Shaping a nanobody against a DUF6876 family protein

The target is a DUF6876 family protein from Burkholderiaceae, or possibly one domain of it. Its site spans several strands, their neighboring loops and a short stretch of helix.

Target sequence: MQDKDTILRDLPNFTGTTHWYRIYPKVLLTDGTKYLADAADAYWLMDAVASHIMGREKVDSFAVVKLDVVGSAAVLTLDDGNGNVFASQDIPFTTFPLDEILVYCEWDGQRWTILLPSEH

Starting nanobody: QVQLQESGGGLVQAGGSLRLSCAASGRISIITSMGWFRQAPGKEREFVATIKLSRGITYYTDSVKGRFTISRDNAKNTVYLQMNSLKPDDTAVYYCAASDDFFGILIDPSDANYWGQGTQVTVSS

Predicted complex (target, then binder):
Amino acid sequence: MQDKDTILRDLPNFTGTTHWYRIYPKVLLTDGTKYLADAADAYWLMDAVASHIMGREKVDSFAVVKLDVVGSAAVLTLDDGNGNVFASQDIPFTTFPLDEILVYCEWDGQRWTILLPSEH
Amino acid sequence: QVQLQESGGGLVQAGGSLRLSCAASGRISIITSMGWFRQAPGKEREFVATIKLSRGITYYTDSVKGRFTISRDNAKNTVYLQMNSLKPDDTAVYYCAASDDFFGILIDPSDANYWGQGTQVTVSS
Repeated sequence: MQDKDTILRDLPNFTGTTHWYRIYPKVLLTDGTKYLADAADAYWLMDAVASHIMGREKVDSFAVVKLDVVGSAAVLTLDDGNGNVFASQDIPFTTFPLDEILVYCEWDGQRWTILLPSEH
Repeated sequence: QVQLQESGGGLVQAGGSLRLSCAASGRISIITSMGWFRQAPGKEREFVATIKLSRGITYYTDSVKGRFTISRDNAKNTVYLQMNSLKPDDTAVYYCAASDDFFGILIDPSDANYWGQGTQVTVSS
């Protein structure tokens, strides 16, 4: 796990993606979210997001994901981009190194991609 | 898309108070900060106050510290600028701005992704 300052320094540098990394048949990561998963030991976060987003393509093609960490606990929420939360998950314990993170999910007609806002 | 609508501008005597409001609509969940800028005649648009929406952390330009307060109503996606002890030098068009940049601080006009139309504040002596 990289420290918080290293991750916060590196994340803004992901302004687009050249590779896509499959974590489930219909769920991909970008260069930025692959880095986040590796650097923060956060594949569990990508798995949680994937579990909430699979099947959602029948309703919408976009989601905003927010993780908010207070002490050692966190809350994960997914909403449709318009403030309508459709999934929420309490995480009783995490070592996630950041106080918060925001990522997007986009459906392209075949697959969901989990991406940083800076890559959008 | 995000739309911003300001209200609350007007004419006030020096030493008076005004409260500006800015309501966000549309794809509001992508907004990470909202703030206020102002532009006086013949001057460049300048930073006044900003708030990061997730944790409520606020920033102010030096000339308004202690006089202006930025706040928000989480239920309505509205931010407010309470302006007390107004001075003639505060006369300007006030613009609401929003950013979708998770990492930045909305303190320069180039940081804003979305702008309102502006509301006139005039402080008479």

Residues are numbered sequentially along each chain, with no antibody scheme. Every structure and effect here is a computed prediction, and real binding may differ. Each design changes the running best, initially the starting nanobody.

1. Ile28→Val/Ile30→Pro changes CDR1. Ile28 rests on the target's Asn82 and makes a backbone hydrogen bond with its Gly81, while Ile30 lies against its Phe62 and Tyr104. The pair is predicted to weaken binding greatly, and no reliable pose emerges. Proline restricts the backbone and may distort the loop, though either change could be responsible.

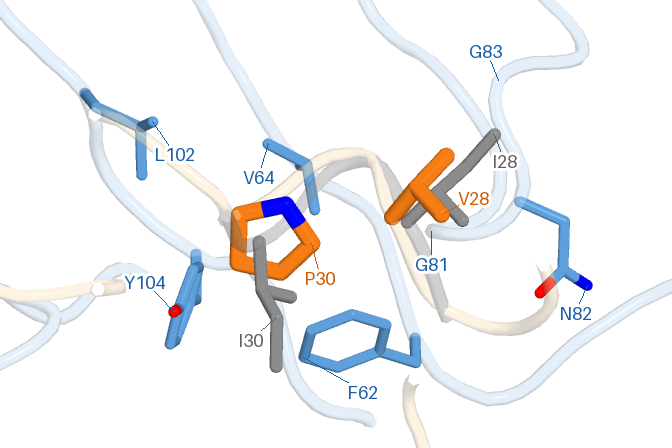
Ile30→Pro and Ile28→Val near the target's Phe62, Gly81, Asn82 and Tyr104, with old side chains gray, new ones orange and target residues blue. In every panel, a dashed line is a polar contact in that particular model; only those that persist from model to model count as bonds in the text.

2. Arg27→Tyr/Ser29→Asn/Ile30→Leu/Phe102→Val spans CDR1 and CDR3. Arg27 and Ile30 share the target's Phe62. Ser29 sits against the target's Val64 and hydrogen-bonds to its Asp79, Gly81 and Gly83, and Phe102 covers its Glu100, Ile101 and Leu102. As a result of these changes, much predicted affinity is lost. The pose becomes uncertain, plausibly because two contact patches are disturbed together.

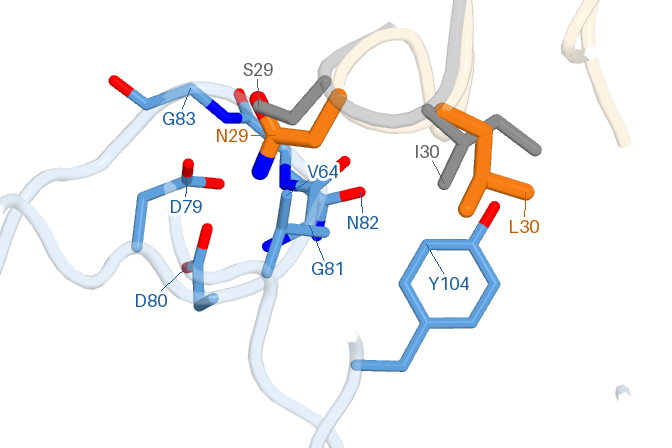
Ser29→Asn and Ile30→Leu, overlaid on the earlier pose, near the target's Val64, Asp79, Gly81 and Tyr104.

3. Ile28→Lys/Ser29→Arg alters both residues that pair with the backbone of the target's Gly81. For this binder, the combination is expected to hinder binding severely, leaving no trustworthy pose. The target's Asp79 might seem to invite a positive charge, but serine's close hydrogen bonding probably leaves little room for a long side chain.

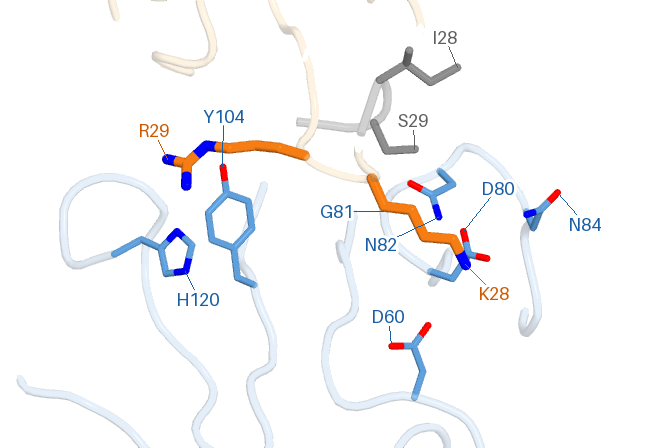
Ser29→Arg and Ile28→Lys, overlaid on the earlier pose, by the target's Asp80, Gly81 and Asn82.

4. Arg27→Lys/Phe103→Ala replaces the arginine on the target's Phe62 and the CDR3 ring on its helical Leu11 and Pro12. This binder is a far weaker predicted hit than the running best and has no settled position. Lysine keeps the charge, so the lost ring is the likelier culprit, though it is not tested alone.

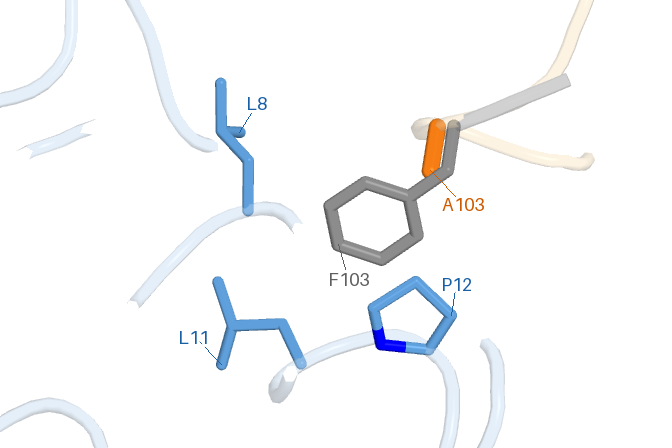
Phe103→Ala, overlaid on the earlier pose, facing the target's Leu8, Leu11 and Pro12.

5. Ser54→Glu/Phe103→Tyr changes a CDR2 serine that hydrogen-bonds to the target's Glu100, along with the ring on the target's helix. Together they make the nanobody bind much worse in the model, with no dependable pose. The new glutamate may repel Glu100, and tyrosine's hydroxyl may suit the nonpolar helix surface poorly.

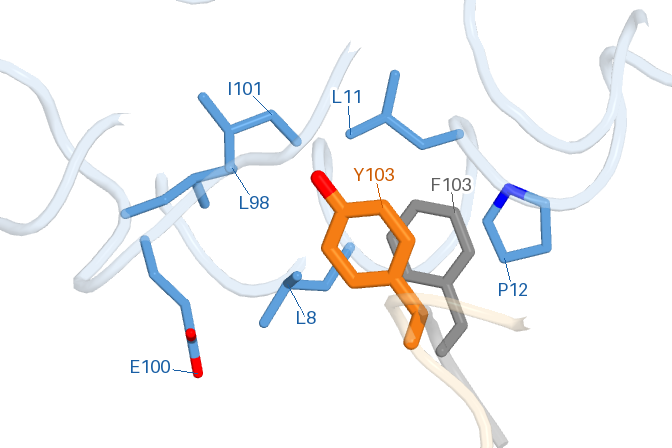
Phe103→Tyr, overlaid on the earlier pose, near the target's Leu11, Pro12, Glu100 and Ile101.

6. Ile28→Leu/Ser54→Tyr changes the residues touching the target's Asn82 and Glu100, respectively. The pair sharply weakens predicted binding, and the placement is unclear. A bulky ring probably cannot reproduce serine's short hydrogen bond, although leucine's different branching could also matter.

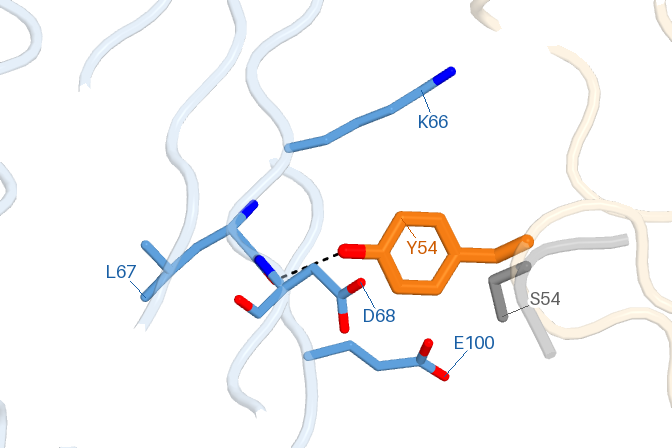
Ser54→Tyr near the target's Lys66, Asp68 and Glu100.

7. Phe102→Asn/Phe103→Ile replaces both CDR3 rings, which cover the target's Glu100 to Leu102 and its Leu11 and Pro12. Computed affinity falls steeply as a result, and no convincing pose remains. Asparagine is polar and isoleucine lacks a flat face, so this largely hydrophobic patch likely loses its cover.

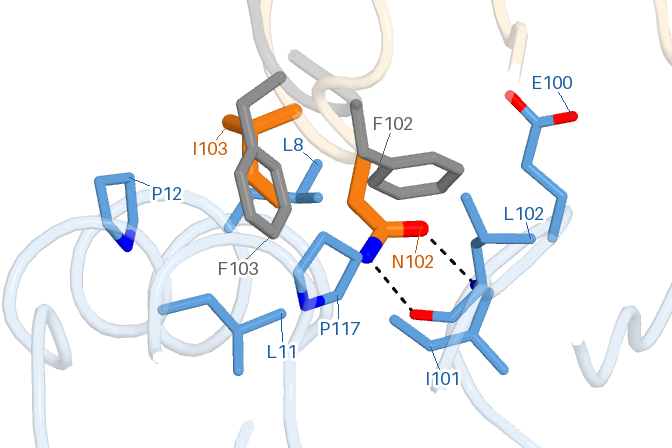
Phe102→Asn and Phe103→Ile by the target's Leu11, Pro12, Ile101 and Leu102.

8. Phe103→Trp/Ile107→Lys changes the ring on the target's Leu11 and Pro12, plus a CDR3 residue with no lasting target contact. For this binder, the pair is predicted to help binding, and it becomes the running best. Trp103 keeps both contacts and also reaches the target's Leu8 and Ile101, while the binder's Ile28 now touches the target's Gly83. The broader ring probably fills the space between helix and strand better. Lys107 makes no steady contact, but an indirect contribution remains possible.

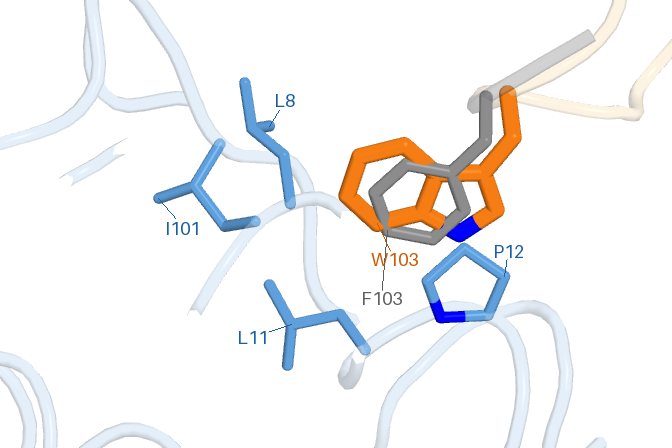
Phe103→Trp among the target's Leu8, Leu11, Pro12 and Ile101.

9. Ile30→Ala/Arg55→Ser shortens two side chains. Ile30 touches the target's Phe62 and Tyr104. Arg55, in CDR2, forms a salt bridge with the target's Asp68 and hydrogen-bonds to the backbone of its Val69 and Asp99. The resulting binder is a much weaker modelled hit than the running best, without a reliable pose. Serine has neither the charge nor the reach for that network, and alanine likely offers the rings too little surface.

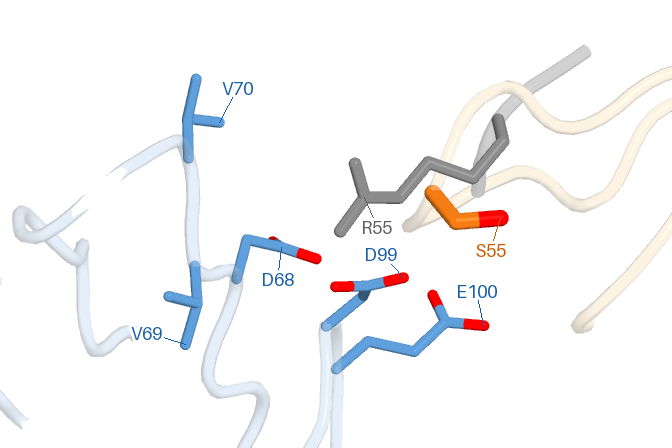
Arg55→Ser near the target's Asp68, Val69 and Asp99.

10. Ile30→Thr/Lys52→Arg/Asp100→Leu/Asp108→Ser touches all three CDRs. Only Ile30 has steady contacts, with the target's Phe62 and Tyr104. The set makes the nanobody bind better in the model and is carried forward. Thr30, branched like isoleucine, keeps both contacts, and Arg52 grazes the target's Glu100. The binder's Leu100 and Ser108 make no lasting contact. Shedding two negative charges may ease the approach to an acidic site, but the contacts alone do not explain the gain.

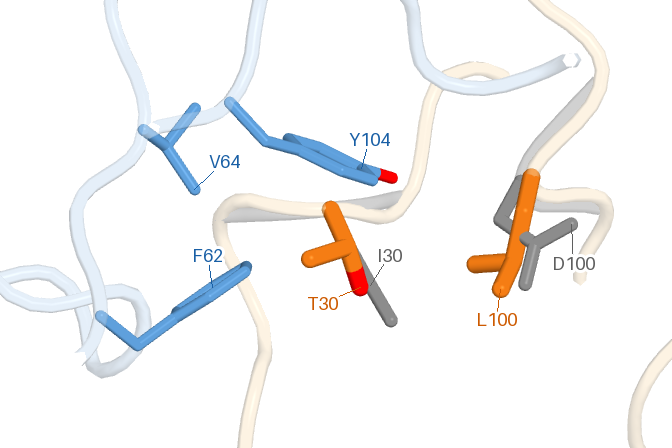
Ile30→Thr and Asp100→Leu, shown with the target's Phe62, Val64 and Tyr104.

11. Gly26→Tyr/Ile28→Val/Ser29→Arg/Phe102→Asn changes three CDR1 residues along the target's Gly81 to Gly83 loop, where Gly26 makes only glancing contact, and the ring on the target's Ile101 and Leu102. This is expected to weaken binding greatly, and the pose is unresolved. Crowding at the loop and loss of hydrophobic cover are both plausible causes.

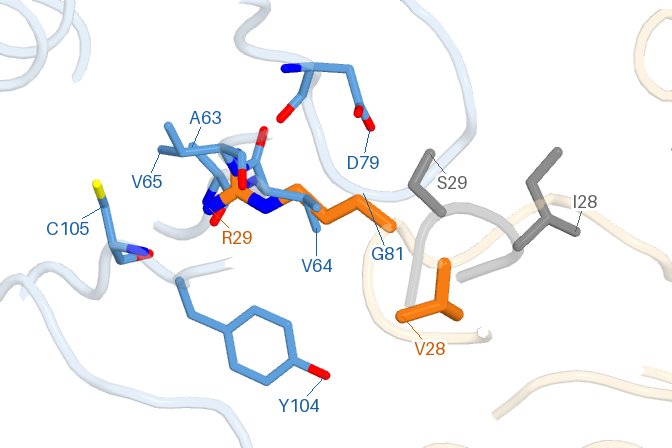
Ser29→Arg and Ile28→Val, overlaid on the earlier pose, near the target's Val64, Asp79 and Gly81.

12. Arg27→Thr/Ser29→Tyr/Thr30→Val/Arg55→Phe changes both residues on the target's Phe62, the serine bonded to its Asp79 and the arginine paired with its Asp68. A great deal of predicted affinity is lost as a result, along with any clear pose. Rings at 29 and 55 probably break two polar networks, so little can be inferred about the subtler Thr30→Val.

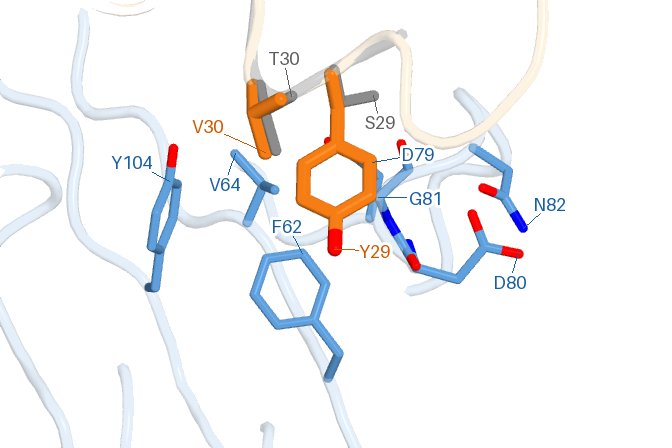
Ser29→Tyr and Thr30→Val, overlaid on the earlier pose, near the target's Phe62, Asp79, Gly81 and Tyr104.

13. Arg27→Leu/Phe102→Tyr alters the contacts with the target's Phe62 and its Glu100 to Leu102 stretch. For this binder, the pair hinders modelled binding badly. Leu27 lies against the target's Gly81 instead of Phe62. Tyr102 keeps Ile101 and Leu102 and hydrogen-bonds to the backbone of Glu100, which also gains a salt bridge from the binder's Arg55. However, the binder's Trp103 loses the target's Leu8 and Ile101. The new polar bonds apparently do not make up for the lost packing.

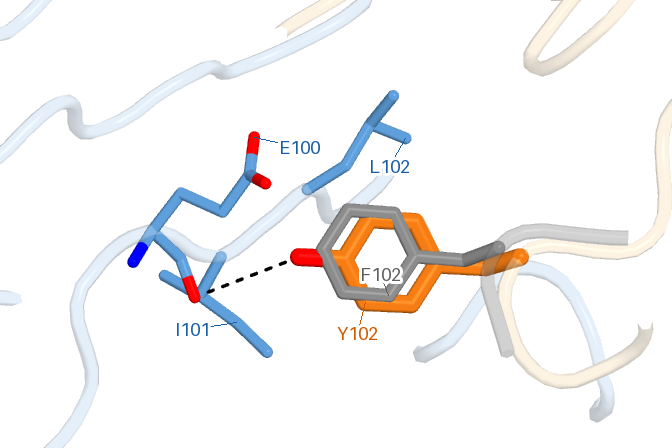
Phe102→Tyr against the target's Glu100, Ile101 and Leu102.

14. Arg27→Asp/Phe102→Gly revisits the residues on the target's Phe62 and on its Ile101 and Leu102. This binder is a far weaker computed hit than the running best, with no credible pose. Glycine removes the ring and may loosen CDR3, while aspartate is likely a poor partner for an aromatic face.

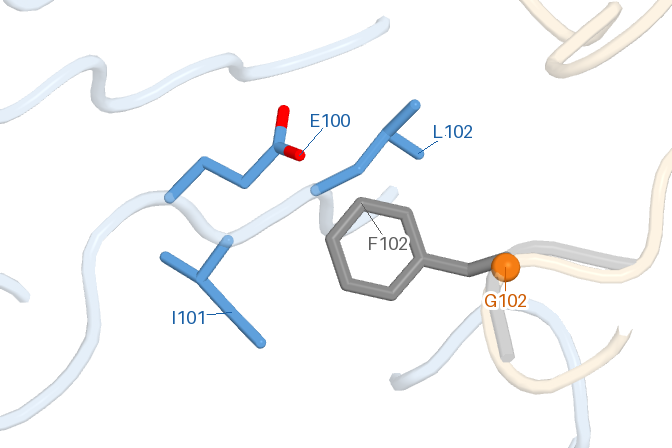
Phe102→Gly, overlaid on the earlier pose, by the target's Glu100, Ile101 and Leu102.

15. Thr32→Val/Ser33→Thr changes two CDR1 residues. Thr32 just brushes the target's Leu102, and Ser33 has no steady contact. The pair is predicted to make the nanobody bind better and is kept. Val32 and Thr33 touch no more than their predecessors, but the binder's Arg52 now forms a salt bridge with the target's Glu100. The effect is probably indirect, perhaps through firmer support of the loops.

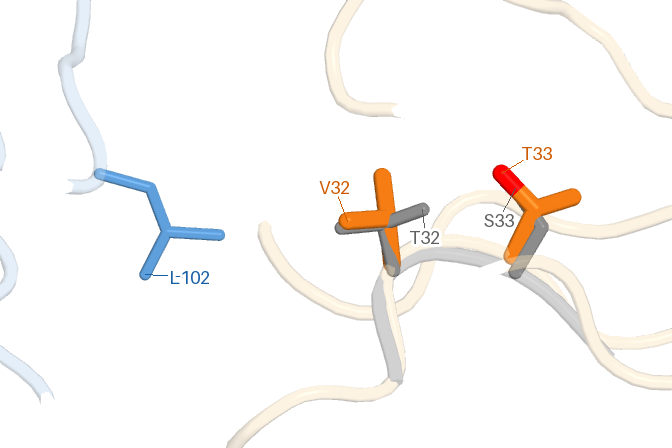
Thr32→Val and Ser33→Thr near the target's Leu102.

Design 15 is the best overall. It combines the changes from designs 8, 10 and 15, has a confidently modelled interface, and is predicted to bind far better than the start.

Final nanobody: QVQLQESGGGLVQAGGSLRLSCAASGRISTIVTMGWFRQAPGKEREFVATIRLSRGITYYTDSVKGRFTISRDNAKNTVYLQMNSLKPDDTAVYYCAASLDFWGILKSPSDANYWGQGTQVTVSS

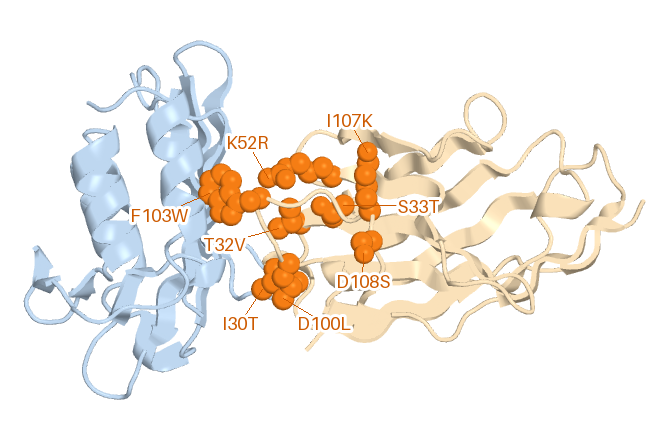
The final complex, with the target pale blue, the binder pale orange and side chains that differ from the start as orange spheres.

The predictions favor a binder that holds three patches. In CDR1, small Ser29 hydrogen-bonds to the target's Asp79 and the loop beside it, flanked by Ile28, while Arg27 and threonine or isoleucine at 30 meet the target's Phe62. In CDR2, Arg55 pairs with the target's Asp68, and Arg52 and Ser54 engage its Glu100. In CDR3, Phe102 covers the target's Ile101 and Leu102, and Trp103 bridges to its Leu8, Leu11 and Pro12.

They disfavor bulk at binder positions 29 and 54, an acid facing the target's Glu100, the loss of either Arg27 or Arg55, and smaller or hydroxyl-bearing replacements for the CDR3 rings. Since every design combines changes, these preferences are inferences. The predicted gains come from keeping the core contacts, enlarging one ring and adjusting the residues around them.